# Mutating a minibinder against an Acinetobacter ParA protein

The target is a ParA family protein from Acinetobacter baumannii.

Target sequence: MKKIVITNEKGGIGKTSVAVHLAHYCYERGMRVLFVDMDKQGNSGFSLSKVAVEIKDTHSLFADIQNFETLDKYFVLFKGNKSLKSLFDPTEQEFKLDKVEEYQRNFKSNIAKANEFFDICIFDTPPTDGPFQRLPLLVSEFALSPFFIG

Starting binder: MPVEDLVPPGSKQLLIIVRLAPSAFDPDDDEDEIDMNIFLLPDGTVLVFRKDPGDEEARDVLESALKLPPDATEDERLGAMTALFAEYFLSQ

Backbone model:
């Protein structure tokens, strides 16, 4: 499985569009696509819900152990939403410091399990530096950064 | 030679693809490297450069060129640009 992180230099405008277009390109060529929206705003998840065969919450990649064998693997979408806020933000009431290592282990383990089931994994990341940007980078071979030069 | 010297003045860098340091890596090669570089020229031409993987000098090679139609939508332009770099990226 190839893994690519879509990073953002400016407010997510070009980033989400590139991520969505890459996902469509791969799907249309008969590839098994895993798409993971790491942004609590969920913009790429909204754009991809028309083509996704399986839709899950990105929070479950941290909180649960995934079983990819039972899924239709042509296009699996993990949507970002507000449930991501409690995982790593110490200002959240639901935050638990002793769970942080477990969440990171679960994420790495779930992505490793995906290797035998998918051809490509695409991460769309939030513009803010943090675990939701860094963790995809730690497990991926490539990053794509859209930007303009002056 | 910087890749910026291979394009006309007024060209815009649209995106880069970076090869991240491998997790089972050589410590001496732990820096991220630009693998592909995509420019929009003032005349609307899109150029895709890549690094030659066999070249010790890591020279930029022109991989693709596409003239965008003047009436293309932003979505059509992005789809065409994505096809140029994705075909190359996925063949590796």
């Amino acid at each position: 499985m190839k893994k690519i992180v879509i990073t953002n230099e400016k407010g997510g405008i070009g980033k989400t569009s590139v991520a969505v277009h890459l996902a469509h390109y791969c799907y249309e060529r008969g590839m098994r696509v895993l798409f993971v929206d790491m942004d609590k705003q969920g913009n790429s998840g909204f754009s991809l819900s028309k083509v996704a065969v399986e839709i899950k919450d990105t929070h479950s990649l941290f909180a649960d152990i995934q079983n990819f064998e039972t899924l239709d693997k042509y296009f699996v979408l993990f949507k970002g939403n507000k449930s991501l806020k409690s995982l790593f933000d110490p200002t959240e009431q639901e935050f638990k410091l002793d769970k942080v290592e477990e969440y990171q282990r679960n994420f790495k383990s779930n992505i490793a399990k995906a290797n035998e089931f998918f051809d490509i994994c695409i991460f769309d990341t939030p513009p803010t530096d943090g675990p939701f940007q860094r963790l995809p980078l730690l497990v991926s071979e490539f990053a794509l950064s859209p930007f303009f030069i002056g | 030679m910087p890749v910026e010297d291979l394009v006309p003045p007024g060209s815009k860098q649209l995106l880069i693809i970076v090869r991240l340091a491998p997790s089972a890596f050589d410590p001496d090669d732990d820096e991220d490297e630009i693998d592909m570089n995509i420019f929009l020229l003032p005349d609307g031409t899109v150029l895709v450069f890549r690094k030659d993987p066999g070249d010790e000098e890591a020279r930029d090679v022109l991989e693709s060129a596409l003239k965008l139609p003047p009436d293309a939508t932003e979505d059509e332009r992005l789809g065409a640009m994505t096809a140029l770099f994705a075909e190359y990226f996925l063949s590796q």

Every structure and outcome below reflects how a computational model sees the interface, and none was measured in a lab.

## 1. What do I16S, V18Y and A83S do together?

On the binder's first strand, I16 and V18 form backbone hydrogen bonds with target S145 and A143, and I16 also leans on target S145 and F147. A83, on the binder's second helix, touches target Y25.

Prediction: Modelled affinity holds steady, so the starting design remains the running best.

Both bonds survive, and S83 still meets target Y25. Binder S16 stops packing against target S145, while Y18 picks up that residue and A143. Bonding through the backbone probably makes the strand tolerant of these swaps.

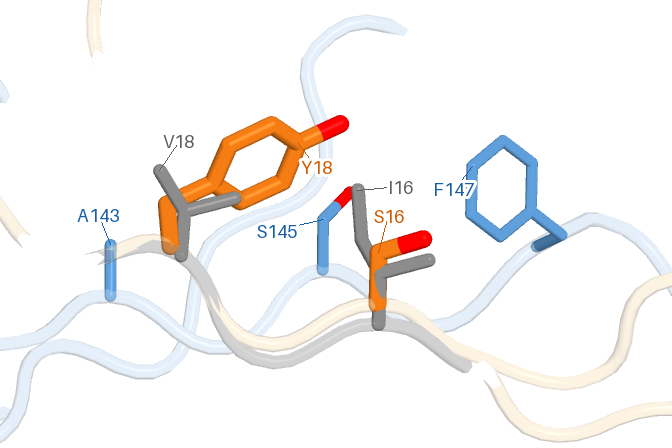
I16S and V18Y beside target A143, S145 and F147, with old side chains gray, new ones orange and target residues blue. Each close-up shows one of several predicted models, with close polar atoms joined by dashes; the text counts only contacts that most of the models share.

## 2. How does K12V fare?

Binder K12, early in the first strand, rests against target F148.

Prediction: The calculation has no clear preference, and lysine stays.

Valine only grazes target F148, and binder L14 loses touch with that ring, suggesting that these contacts contribute little here.

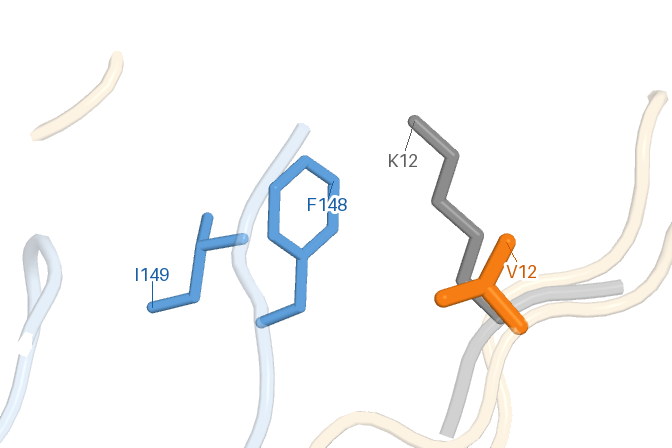
K12V near target F148 and I149.

## 3. What happens with E87M?

E87, on the binder's second helix, only brushes target Y25.

Prediction: The variant is disfavored by the calculation and dropped.

The model cannot place the binder reliably, and the faint original contact does not explain the loss.

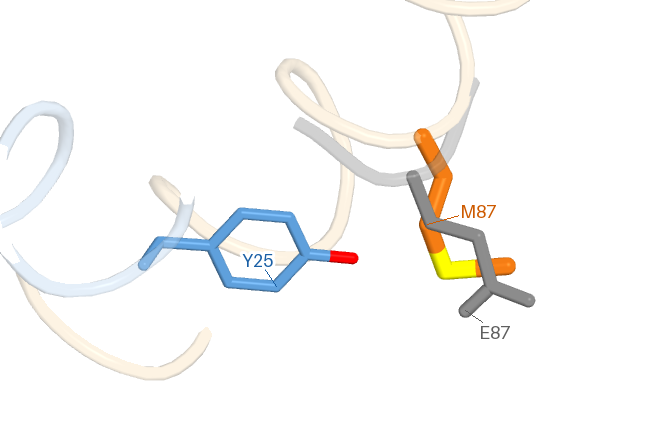
E87M next to target Y25.

## 4. What does V18F change?

Binder V18 pairs with target A143 through its backbone.

Prediction: Computed binding is about as strong as before, so valine stays.

Phenylalanine keeps the bond and lays its ring against target A143. Binder I16 and I17 lose packing with target S145 and F142, respectively, which may offset the gain.

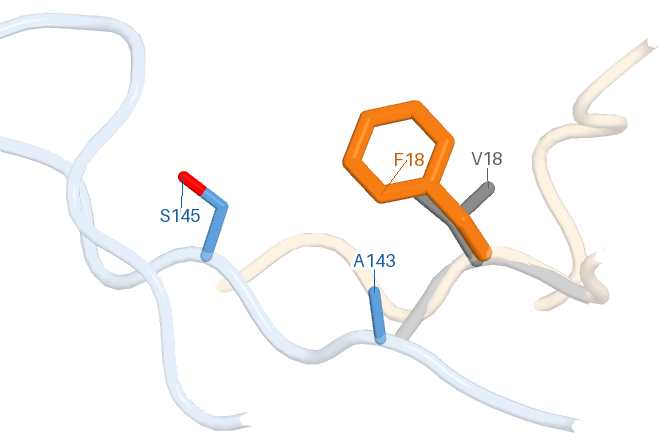
V18F alongside target A143 and S145.

## 5. What about V18M?

Flexible methionine replaces the same binder valine, the backbone partner of target A143.

Prediction: Again, predicted affinity is level, and the running best stands.

The bond persists, though binder I17 leaves target F142. In this arrangement, position 18 seems to matter mainly for its backbone.

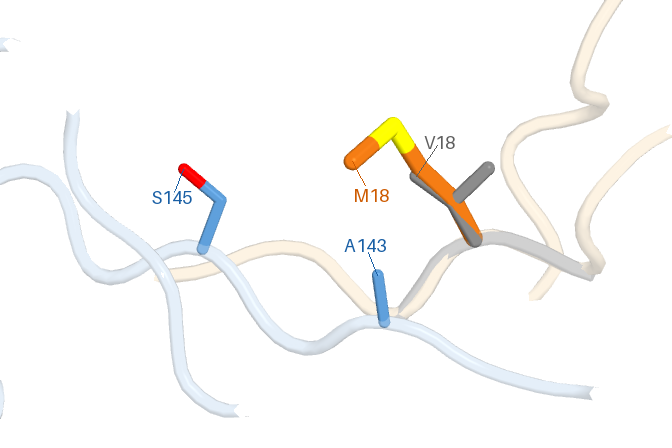
V18M alongside target A143 and S145.

## 6. How does T82V compare?

T82, on the binder's second helix, sits against H21 and L22 of a target helix.

Prediction: By the model, binding is about equally likely, and threonine is retained.

Valine reaches the same residues. It has threonine's shape with a methyl in place of the hydroxyl, so shape probably matters more than polarity here.

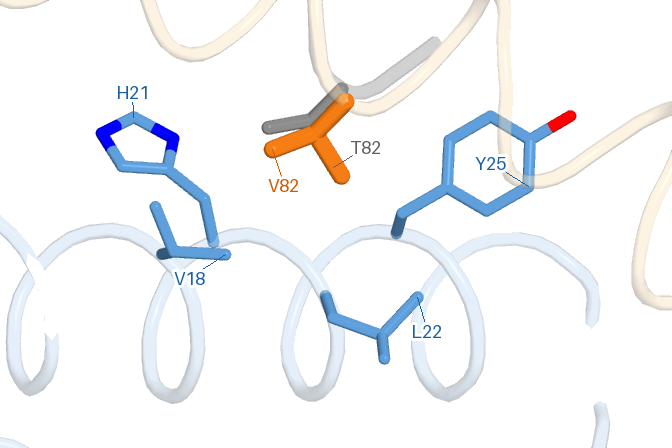
T82V among target V18, H21, L22 and Y25.

## 7. What comes of L20G, D75S and L90M?

Binder L20 nestles among target L137 and S140 through A143, bonding to the E141 backbone. On the binder's second helix, D75 hydrogen-bonds to target H21, and L90 touches target Y25, C26 and M31.

Prediction: Expected affinity falls sharply, and the variant is discarded.

No dependable bound arrangement emerges. L20G is a plausible cause, since glycine removes a well-packed side chain and loosens the backbone, but the other mutations may share responsibility.

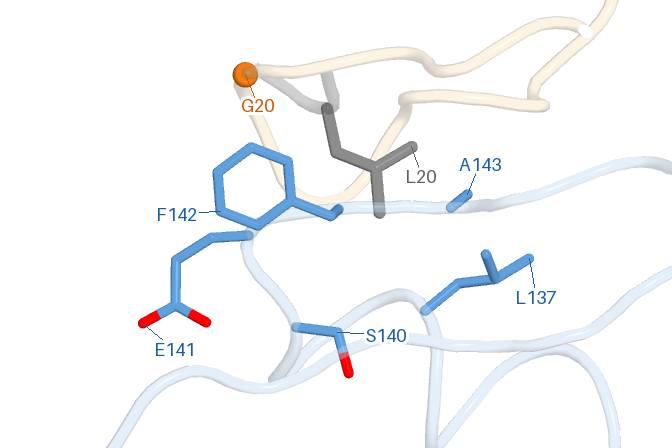
L20G with target L137, S140, E141, F142 and A143.

## 8. Does D75E make a difference?

Binder D75 hydrogen-bonds to target H21, and glutamate extends the same charge by one carbon.

Prediction: The calculation treats the two much alike, so aspartate stays.

The bond is preserved, suggesting that either length can reach. Binder L14 slips off target F148, and L90 off target Y25, without evident cost.

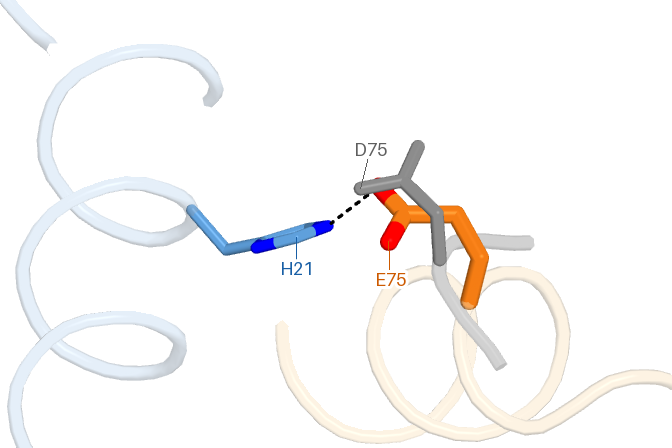
D75E facing target H21.

## 9. What is the effect of L15F?

Binder L15, in the first strand, lies against target L144 and P146.

Prediction: Modelled binding is weaker, and leucine is kept.

The binder's placement becomes uncertain. Both residues are hydrophobic, so the difficulty may be the larger, more rigid ring.

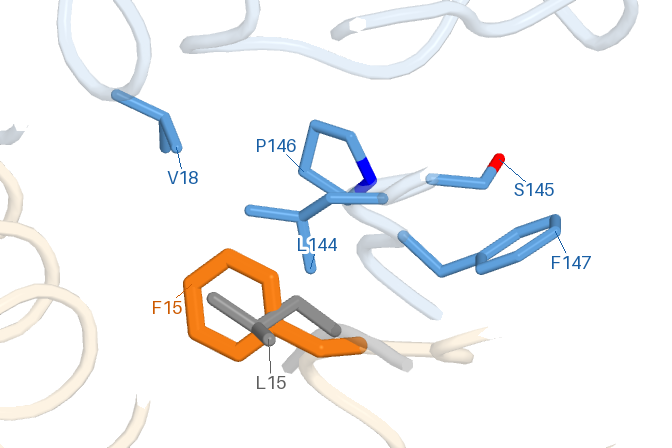
L15F near target V18, L144, S145, P146 and F147.

## 10. How do K12I, L15V and A86H combine?

Binder K12 touches target F148, L15 meets target L144 and P146, and A86, on the second helix, meets target Y25.

Prediction: There is little change in predicted affinity, and none is carried forward.

Binder I12 and H86 keep their partners, with H86 adding target M31. The binder shifts, however: V15 takes over I16's backbone bond to target S145 and touches target F147. The strand can apparently slide into another register, meaning another set of pairing partners.

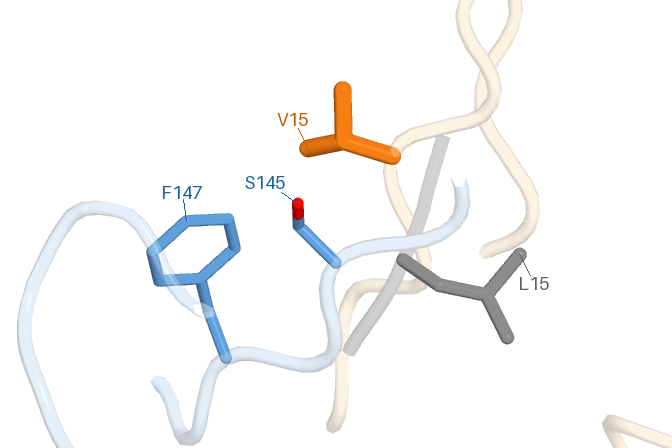
L15V with target S145 and F147, the old binder overlaid on the new pose.

## 11. What follows from I17L, A83T and Q92D?

Binder I17 contacts target F142 and L144, and A83 contacts target Y25. The binder's last residue, Q92, makes a backbone hydrogen bond to target K2.

Prediction: The calculation is indifferent, leaving the running best in place.

Binder L17 keeps only target F142, T83 stays on target Y25, and D92 scarcely reaches target K2. Gains elsewhere, including a hydrogen bond from binder D75 to target S17, may compensate.

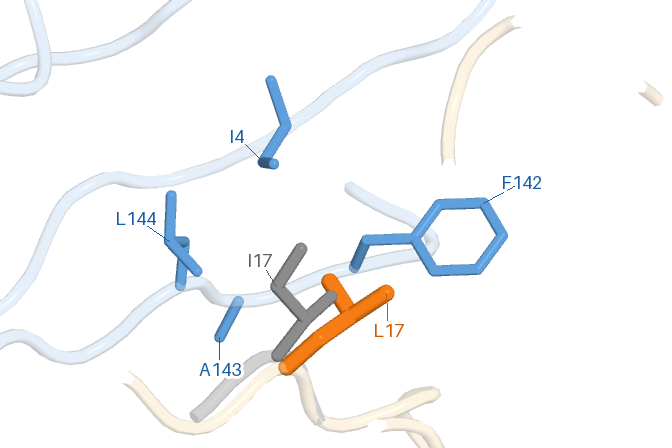
I17L among target I4, F142, A143 and L144.

## 12. What do P2E, D60L and G79A do?

Neither binder P2, in a loop, nor D60, in the fourth strand, touches the target consistently. G79, on the second helix, skims target H21.

Prediction: This variant is favored by the calculation and becomes the running best.

Binder A79 settles against target H21, while E2 and L60 still lack steady contacts. The binder shifts, with L15 now pairing with target S145 and I17 with target A143. The contacts cannot tell us which mutation is responsible.

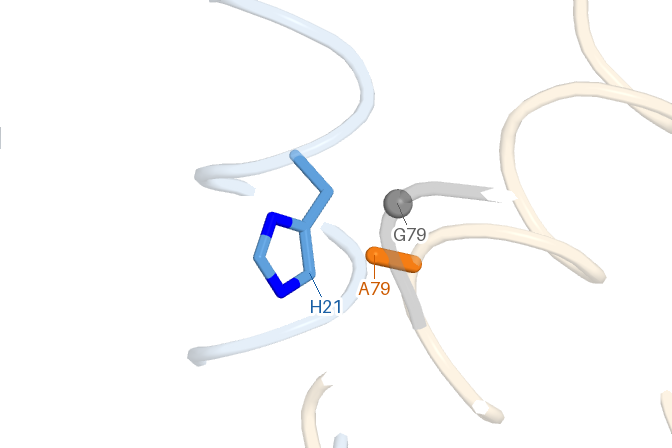
G79A beside target H21.

## 13. How do G10T, V18I and A86K fare?

In the new running best, binder loop residue G10 bonds to the backbone of target I149. Binder V18 touches target F142, and A86 touches target Y25.

Prediction: The variant is far less likely to bind, by the model, and is set aside.

The model finds no convincing complex. Threonine might restrict a loop that needs glycine's flexibility, or lysine might bring charge into a hydrophobic patch, but no mutation is tested alone.

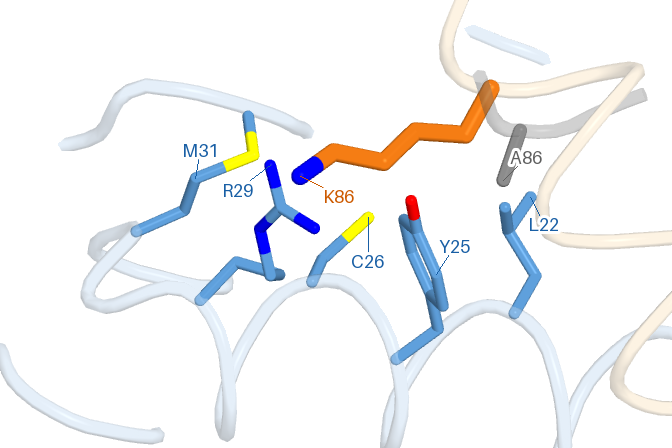
A86K near target L22, Y25, C26, R29 and M31.

## 14. What happens with S11V, L15M and L78A?

Binder S11 and L15 pair with the backbones of target I149 and S145, and L15 also touches target F147. L78, on the second helix, meets target G14 and V18.

Prediction: Computed affinity falls, so these mutations are left behind.

Binder M15 contacts target V18, L144 and P146 as the strand regains some starting bonds. Binder V11 hardly reaches target I149, and A78 only grazes target S17 and V18. Those thinner contacts could explain the decline.

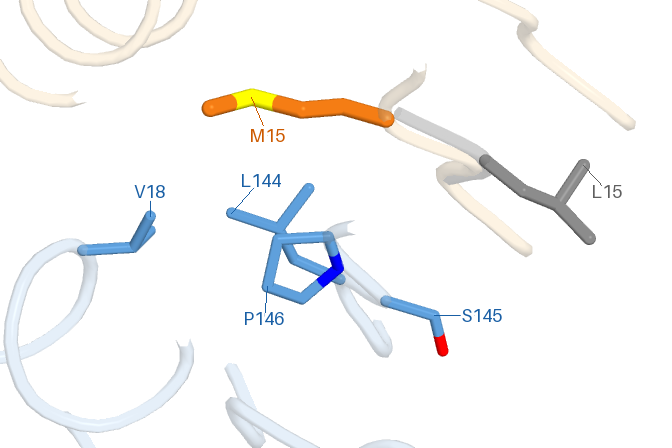
L15M with target V18, L144, S145 and P146, the old binder overlaid on the new pose.

## 15. What does I17K change?

Binder I17 currently forms a backbone hydrogen bond with target A143.

Prediction: Modelled binding is stronger, and I17K joins the running best.

The strand slides further. Binder K17 pairs with target S145 and lies along target F147, while I16 meets target P146. Lysine's long hydrocarbon stem can cover a ring while leaving its charged tip exposed, which may suit this register.

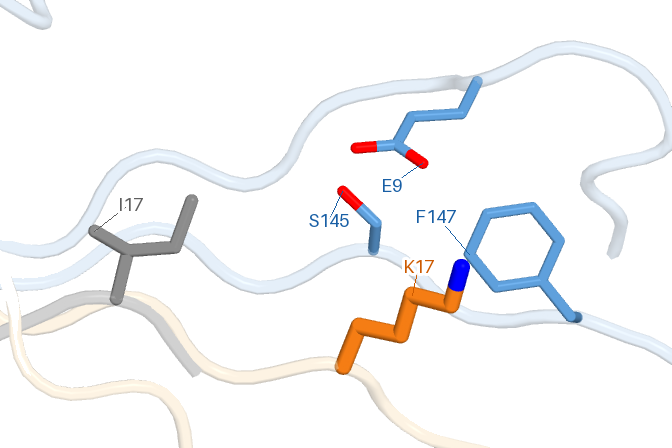
I17K with target E9, S145 and F147, the old binder overlaid on the new pose.

## 16. How does K17L compare?

Leucine replaces the binder lysine that pairs with target S145 and rests on target F147.

Prediction: The calculation disfavors the swap, so K17 stays.

Binder L17 turns to target F142 and L144, as the starting isoleucine did, and Q13 and L15 lose their backbone bonds to target I149 and F147. A branched hydrophobic residue here seems to favor the earlier registers.

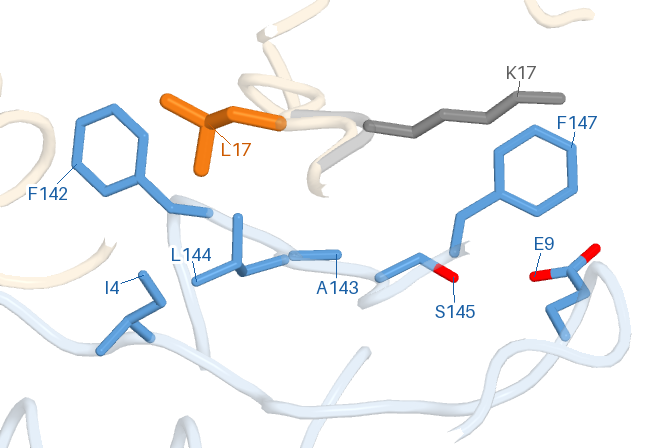
K17L amid target residues including E9, F142, L144, S145 and F147.

## 17. What is the effect of A79G?

Binder A79 presses against target H21, and this mutation restores the original glycine.

Prediction: Expected affinity rises substantially, making this the running best.

Glycine makes only glancing contact with target H21. Elsewhere, binder Q13 gains a backbone bond to target G150, K12 touches that residue too, and L14 reaches target V18. Removing the methyl may let helix and strand settle together. This casts doubt on alanine's contribution to variant 12, although the register there was different.

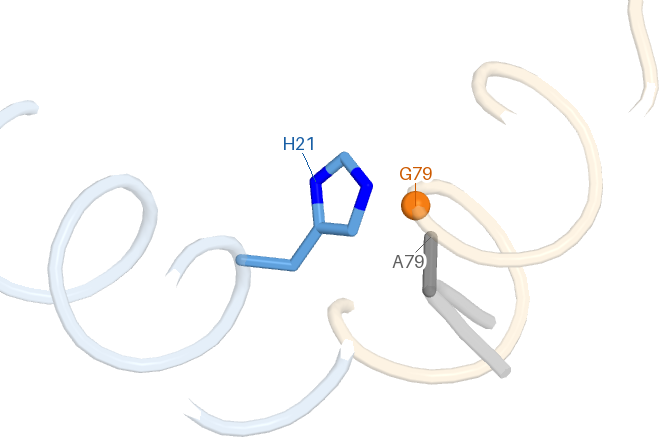
A79G beside target H21.

## 18. Does K12F make a difference?

Binder K12 now rests against target G150.

Prediction: Computed binding is essentially unchanged, and lysine remains.

Phenylalanine keeps that contact, while binder Q13 loses its bond to target G150. As with valine and isoleucine, a hydrophobic side chain here appears to add little.

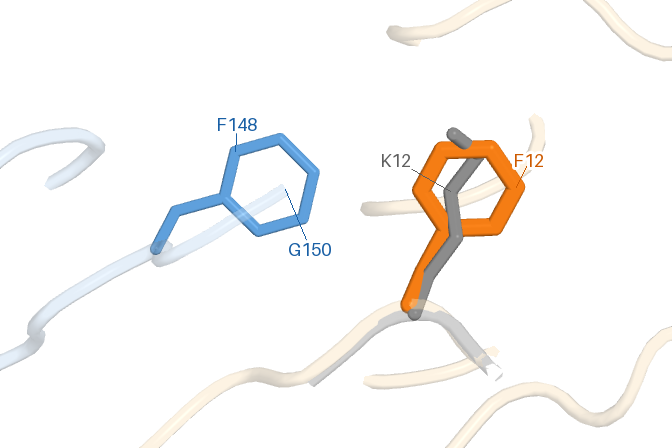
K12F near target F148 and G150.

## What does this target want from a binder?

The best design is variant 17, which carries P2E, I17K and D60L. Its modelled interface is confident, and its predicted binding is much stronger than the starting design's.

Final binder: MEVEDLVPPGSKQLLIKVRLAPSAFDPDDDEDEIDMNIFLLPDGTVLVFRKDPGDEEARLVLESALKLPPDATEDERLGAMTALFAEYFLSQ

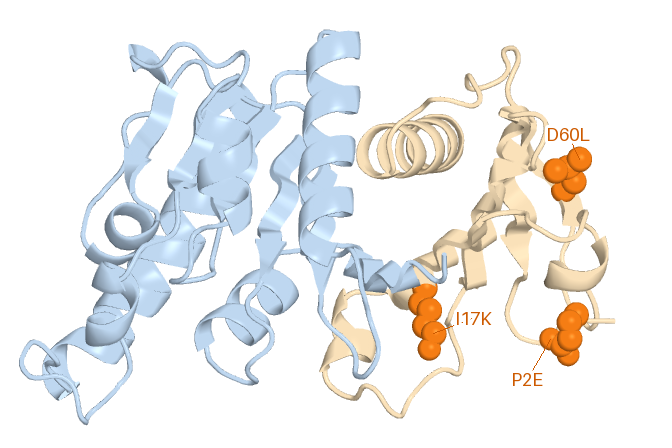
The final complex, with the target pale blue, the binder pale orange and side chains that differ from the start as orange spheres.

The predictions favor a binder strand whose residues 13, 15, 17 and 19 pair with the backbones of target I149, F147, S145 and A143. Position 17 does better with lysine than with isoleucine or leucine, plausibly because K17, like R19, forms a salt bridge with target E9 in the final complex. Between those positions, hydrophobic binder L14, I16, V18 and L20 cover target F148, P146, L144 and F142. Binder A21, A24 and F25 extend the packing around target L137.

On the binder's second helix, the calculation prefers glycine to alanine at 79, opposite target H21. In the starting arrangement, it accepts either acidic residue at 75 and threonine or valine at 82. Small A83 and A86 join L90 against target Y25, while aromatic F85 and F89 cover target L144.

The predictions argue against L15F and E87M, both tested on the starting design. Trimming L20 or L78 and placing lysine at 86 also look risky, though each was tried only in combination. Whether P2E or D60L helps on its own remains unresolved.